Q: How does a nanobody grip a largely helical site where leucines and methionines lie among charged and polar side chains? The target is a 3'-5' exonuclease domain-containing protein from Fusarium.

Target: MASIADSLTHQLDSLKLVDQPSVVFVDDTTAVSKLVDALDSLPTDKPSIFIDLEGVNLSRHGTISIMQIYDHVAKRTYLVDVYTLGSKCFLTTGSNGQTLKQLLESATIPKVFFDVRNDSDALYGIYQIGLAGIHDLQLMELATRTFSRRCVTGLSKCIEKDAPLSYLERMTWMQTKVKGLELFAPERGGSYEVFNKRPLSEDIESYCAQDVQILPRLWAHYDAKMGQRWREKVMAESKARVRLSQTADFNGNGRHMALAPVGWEYAL

Starting nanobody: QLQLVESGGGLVQAGGSLRLSCTASGSSPLMGWFRQGPGKEREFVAVIFTLTGETYYVDSVKGRFTISRDNAKNTLYLQMNSLKSEDTAVYYCAAFRGVINYQIYWGKGTRVTVSS

Folding the sequences together gives this model.
Amino acid sequence: MASIADSLTHQLDSLKLVDQPSVVFVDDTTAVSKLVDALDSLPTDKPSIFIDLEGVNLSRHGTISIMQIYDHVAKRTYLVDVYTLGSKCFLTTGSNGQTLKQLLESATIPKVFFDVRNDSDALYGIYQIGLAGIHDLQLMELATRTFSRRCVTGLSKCIEKDAPLSYLERMTWMQTKVKGLELFAPERGGSYEVFNKRPLSEDIESYCAQDVQILPRLWAHYDAKMGQRWREKVMAESKARVRLSQTADFNGNGRHMALAPVGWEYAL
Amino acid sequence: QLQLVESGGGLVQAGGSLRLSCTASGSSPLMGWFRQGPGKEREFVAVIFTLTGETYYVDSVKGRFTISRDNAKNTLYLQMNSLKSEDTAVYYCAAFRGVINYQIYWGKGTRVTVSS
């Protein structure tokens, strides 16, 4: 009968001492070239690449500040400084002449986002990046849940509900989340402009990095529960979300964003 | 980039007390103390979750050591009472960030010597 204290002590005793950070800040073209080379070499039979964005008014009318990319094979998190690099982060070539733009636009390289709509709106509207090969994790949760599909669920709630986290992992995730919200959320006295500050504060860096590191666990959890029919629906709707975000009248704000795709509420 | 600076180590007689301090340059969801005795690997002593204040200790120090934190000063403390010769070690402050691939930030250590 292990107590919480005994389990936590065991986890802490087993932690590997790390001399080098597992989070890489990408703020120059040499670092972009290395990133492109690392991602270009990854297996494509299952998703290796997990992505999220932060920005001020994240949309075609706002800015992208940080693109978080988790390499699940190398267990490495890249924080790409879109604010400083601008288009250079997407157009700088790796060793084989490939770019991050080409990787993001490739239909054969799987990339996982959680609710791709506003990320795609910003990427397409600001940098003319037409995302392809997208696996939308929010739609995977919606497809595999055992309750009403009327509304989608946000990332934090999916993590709380469905991510297989140890007690230590859950506690550290929750505390980093709260600290981040205090710094950027206007209702808590913060400002989204914290994402534009350089150097990025360590609290904001931690906030940016942590969720993409958890996405592979969510992906595996939902993928294991998903039948082929729903897998096809999720992939089709992921494409539809990207296409919709590219239209001139796309509106990424409001309560309509909480609704499930048409026809999903009562589907088998 | 998170920096940790320990202080408060020294020479003390068995049965005595010391209080260690660790000042951090920023916050962390989990902080703690580890120690490394002569010829031994670094071992866990105590941790505190900075939001909730929950604490956990290795069995050998329960009832003798108390970890605490001053939230306003970003300072971690270890009150060590009823010291024994086996408590002789370099004591390291640690701060943890991340979830899956933890980043552990260490202080340079402060020496505690318990004499009989």

A: It has to cover greasy surface while leaving polar groups a partner or access to water. All structures and binding changes here are computed by a model, not measured. Numbering is sequential along each chain, with no antibody scheme.

Q: What does V99->T do in the binder's CDR3 loop?

A: It ranks about the same as the start. Valine lies against the target's E169, W173, Q210 and I214. The similarly sized threonine gives up I214 but hydrogen-bonds to Q210, possibly an even trade. The start remains the running best.

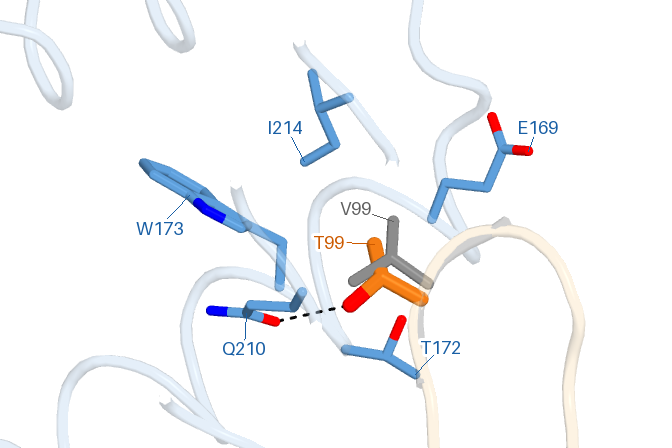
V99->T near target W173 and Q210, with the old side chain gray, the new one orange and target residues blue. In every panel, a dashed line is a polar contact in that particular model; some don't hold up in repeat predictions, and the text doesn't count them.

Q: And Q103->L, further along CDR3?

A: It is expected to make little difference. Leucine still touches the target's P21 but cannot make glutamine's hydrogen bond to the S22 backbone. The binder's Y102 also loses its hydrogen bonds to target E169 and T172, so these bonds look dispensable here.

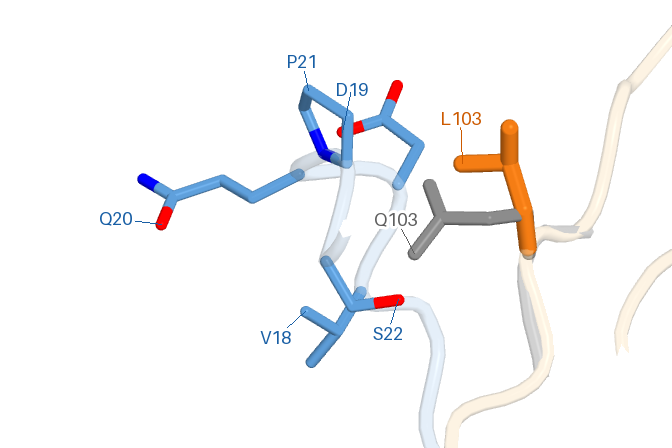
Q103->L beside target P21 and S22.

Q: What about L51->W in CDR2?

A: The ranking holds level. The larger ring keeps leucine's contacts with target Q175 and V178 and reaches M174. However, the binder's F49 and T50 lose their hold on Q175, which may cancel the gain.

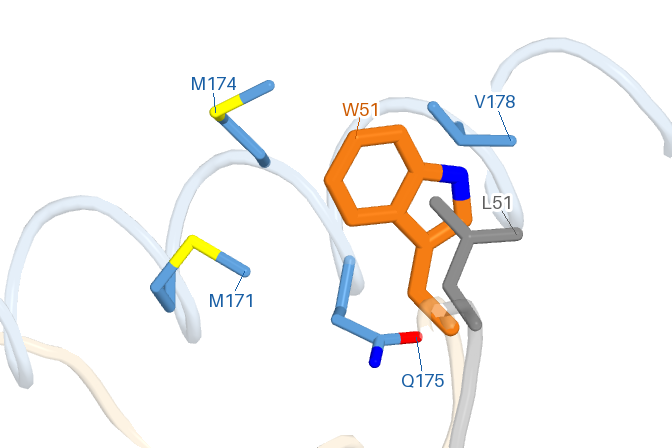
L51->W near target M174, Q175 and V178.

Q: How does a negative charge fare, with Q103->E?

A: By the model, this variant is about as likely to bind as the start. Glutamate keeps the hydrogen bond to the target's S22 backbone and lets go of P21, the reverse of leucine's trade.

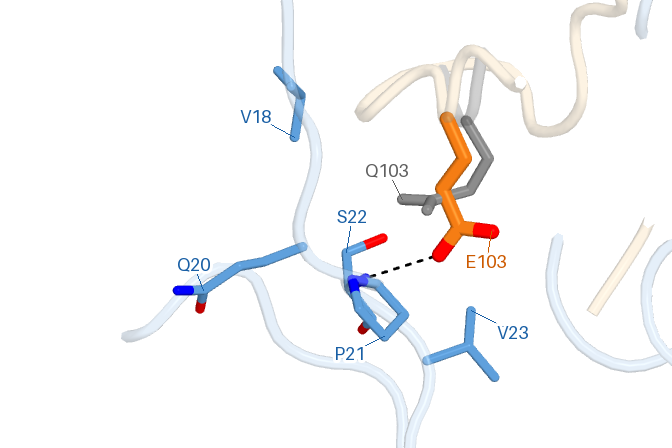
Q103->E beside target Q20, P21 and S22.

Q: Suppose Y56->V, at the edge of CDR2, comes with Q103->Y?

A: The pair ranks alongside the start. The smaller valine keeps target A5 and L8 but no longer reaches I4, while the new tyrosine rests on target V18 and P21 without the S22 bond. Their separate effects are unknown.

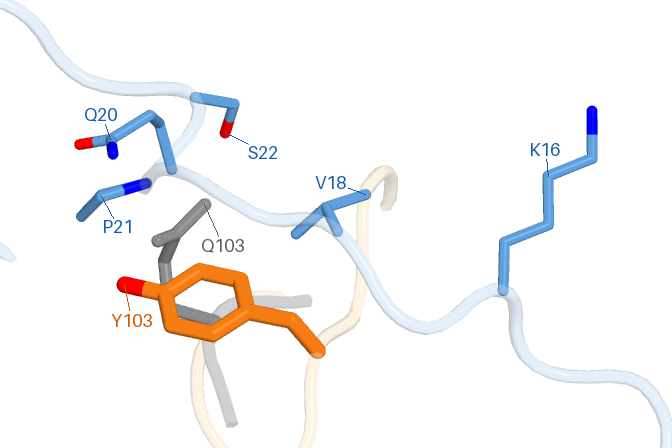
Q103->Y near target V18 and P21.

Q: What happens with F49->N and L51->E, both in CDR2?

A: That variant ranks far worse, and the model cannot place it reliably. In the running best, F49 nestles among target L8, L168, M171 and Q175, and L51 lies against target Q175 and V178. An amide and a carboxylate probably suit this mostly nonpolar patch poorly, though neither mutation can be blamed alone.

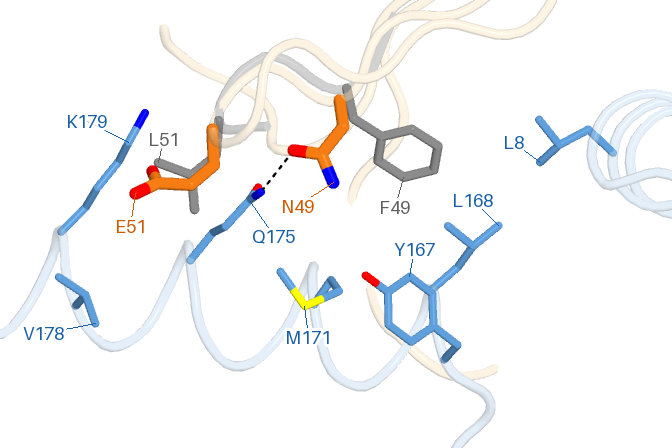
F49->N and L51->E near target L168, M171, Q175 and V178.

Q: And L30->F in CDR1, together with N101->G in CDR3?

A: No clear change is expected. Binder position 30 shifts its contact from target T172 to L168, and the binder's Y102 also leaves T172. Glycine loses asparagine's hydrogen bonds to target S22 and K75 and only grazes Q20 and P21. Either those losses matter little or the new ring offsets them.

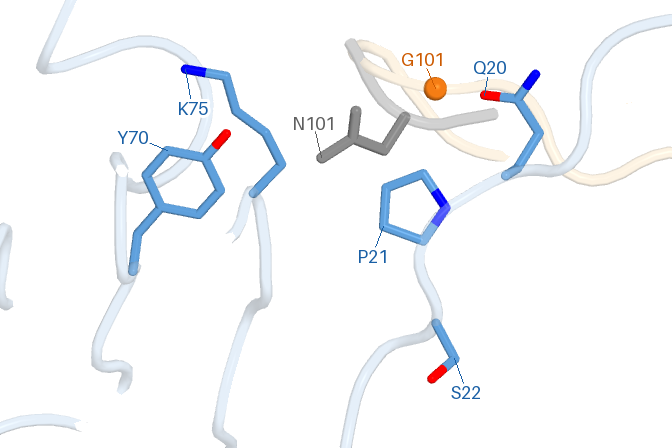
N101->G near target Q20, P21, S22 and K75.

Q: What does N101->D do alone?

A: It ranks even with the start. Aspartate loses the same two bonds and merely brushes target Y70 and K75, which suggests that the asparagine contributes little.

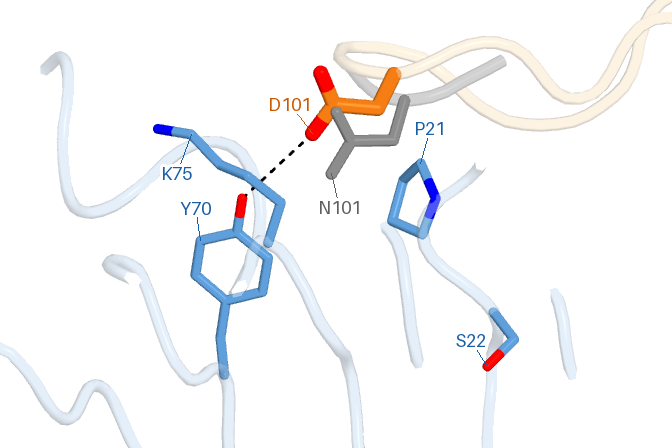
N101->D near target S22, Y70 and K75.

Q: How about Q103->M?

A: It is expected neither to help nor to hurt. Methionine gives up target P21 and S22 and finds no lasting partner. With leucine, glutamate and methionine each tolerated, binder position 103 appears to carry little of the interface.

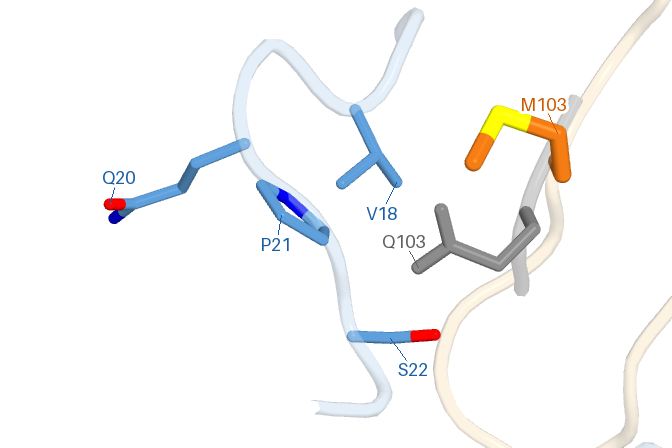
Q103->M beside target V18, P21 and S22.

Q: What of P29->L in CDR1, paired with Y56->I?

A: By the model, this variant is less likely to bind, and its placement is uncertain. In the start, proline touches target T172 and Q175, and tyrosine covers target I4, A5 and L8. Leucine may reshape the loop, or isoleucine may fit poorly, but the pair cannot separate those explanations.

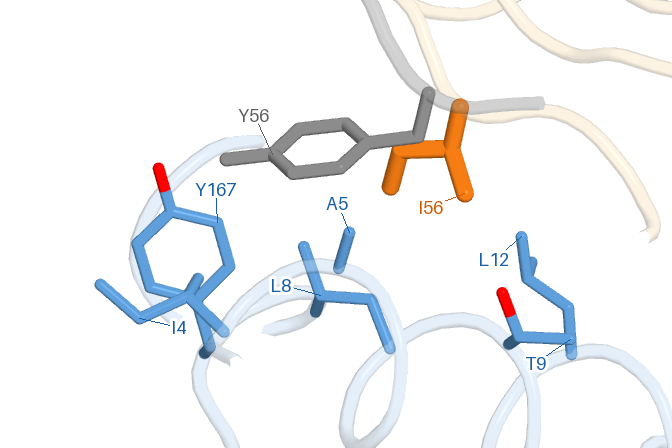
Y56->I near target I4, A5 and L8.

Q: And T52->F in CDR2?

A: It ranks better and becomes the running best. Threonine only skims target M171, and phenylalanine only skims M174. The binder's D59 also approaches the target's like-charged D6, so the contacts do not explain the gain.

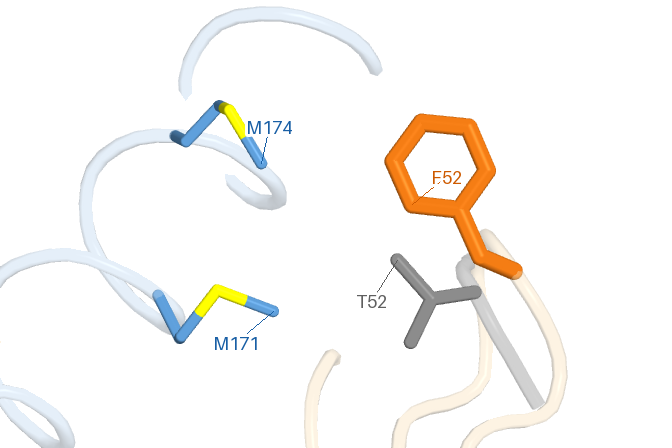
T52->F near target M171 and M174.

Q: With F52 carried forward, what does I100->Q do in CDR3?

A: It is expected to hurt badly, and no dependable binding arrangement emerges. Isoleucine sits against Q213, I214 and R217 on a target helix, presumably using the carbon stretches of the polar residues too. A flexible amide would probably fill that spot less well and be costly to take out of water.

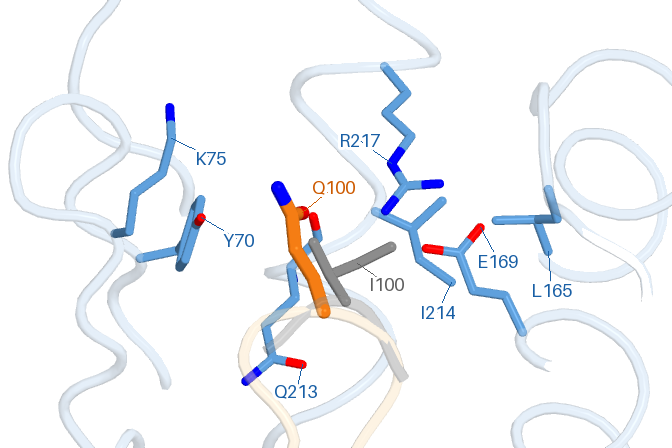
I100->Q near target Q213, I214 and R217.

Q: What about F96->T, near the beginning of CDR3?

A: This variant ranks worse. Phenylalanine leans on target L15 in the running best, whereas threonine loses that contact and hardly reaches L12. These leucines seem to need a large nonpolar partner.

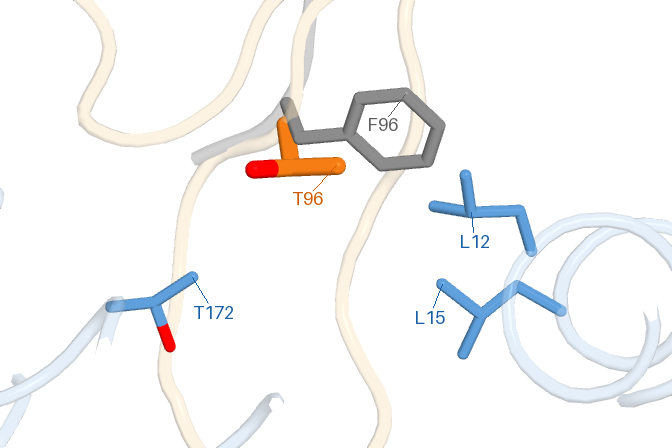
F96->T near target L12 and L15.

Q: How do P29->V and V99->T fare together?

A: They are expected to help, and both join F52 in the running best. Valine keeps target T172 and swaps Q175 for K179. Threonine leaves target E169 and I214, stays on W173, and hydrogen-bonds to Q210 and, through backbone, to T172. The binder's S27 and T50 gain bonds to target E202 and K179 respectively, while its L51 loses one to target Q175. Since V99->T alone is neutral in the starting design, the gain may come from V29 or from the combination, including F52.

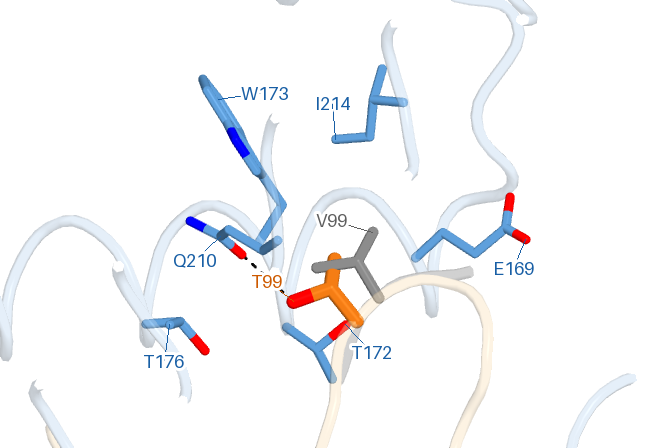
V99->T near target T172, W173 and Q210.

Q: And E54->D in CDR2?

A: By the model, this variant is more likely to bind, so it becomes the running best. Glutamate hydrogen-bonds to target Q175, while aspartate, one carbon shorter, only lightly touches target Y167 and M171. The binder's V29 and T50 gain backbone hydrogen bonds with Q175, and its F49 reaches Y167. The shorter side chain may free Q175 for other partners.

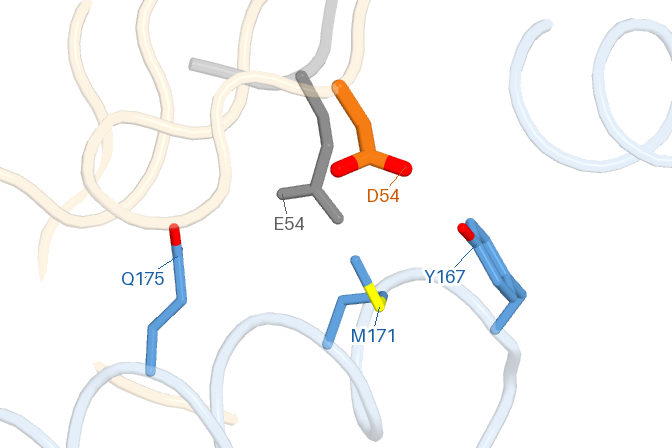
E54->D near target Y167, M171 and Q175.

Q: What does Y56->F do?

A: The ranking is essentially unchanged, and tyrosine stays. Without the hydroxyl, the ring keeps target A5 and L8 but loses I4 and Y167, including the hydrogen bond to Y167. That bond apparently adds little.

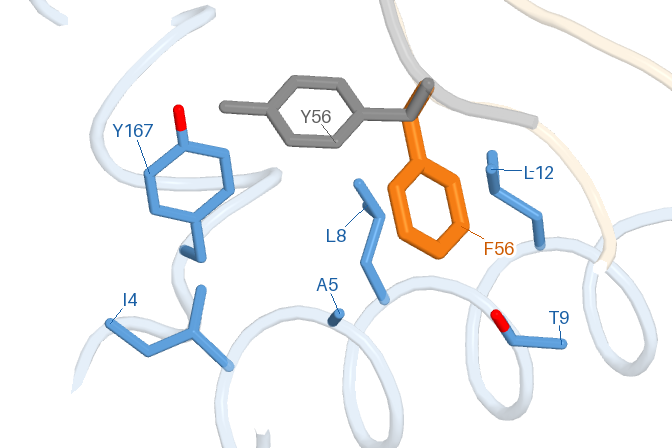
Y56->F near target I4, A5, L8 and Y167.

Q: Which design is best overall?

A: The one carrying P29->V, T52->F, E54->D and V99->T. It ranks far better than the start, with moderate confidence in its predicted interface. In this complex, the binder's F52 settles against target M171, M174 and Q175.

Final nanobody: QLQLVESGGGLVQAGGSLRLSCTASGSSVLMGWFRQGPGKEREFVAVIFTLFGDTYYVDSVKGRFTISRDNAKNTLYLQMNSLKSEDTAVYYCAAFRGTINYQIYWGKGTRVTVSS

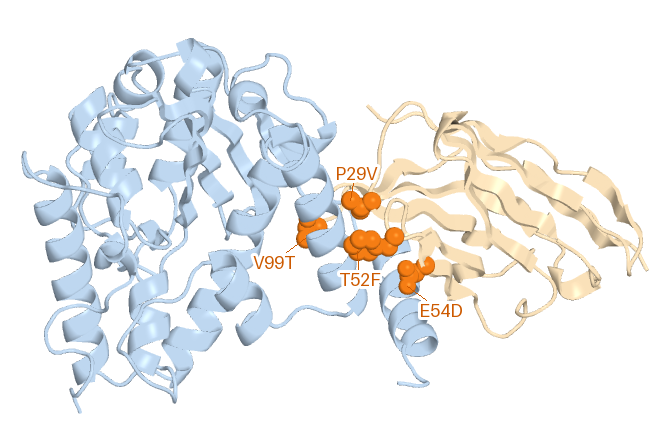
The whole final complex, target pale blue and binder pale orange, with side chains that differ from the start as orange spheres.

Q: So what does this target want from a binder?

A: The predictions favor hydrophobic anchors: a branched side chain at binder position 100 against target I214, a large nonpolar one at 96 against target L12 and L15, and the binder's F49 and L51, judged only as a pair, along the helix bearing target Q175. Around those anchors, they favor phenylalanine at 52, the shorter aspartate at 54, and valine at 29 together with threonine at 99. Binder positions 101 and 103 tolerate change, as does 51 with tryptophan or 56 with phenylalanine. Several individual hydrogen bonds look expendable, while trading the anchors for polar or charged side chains is expected to hurt.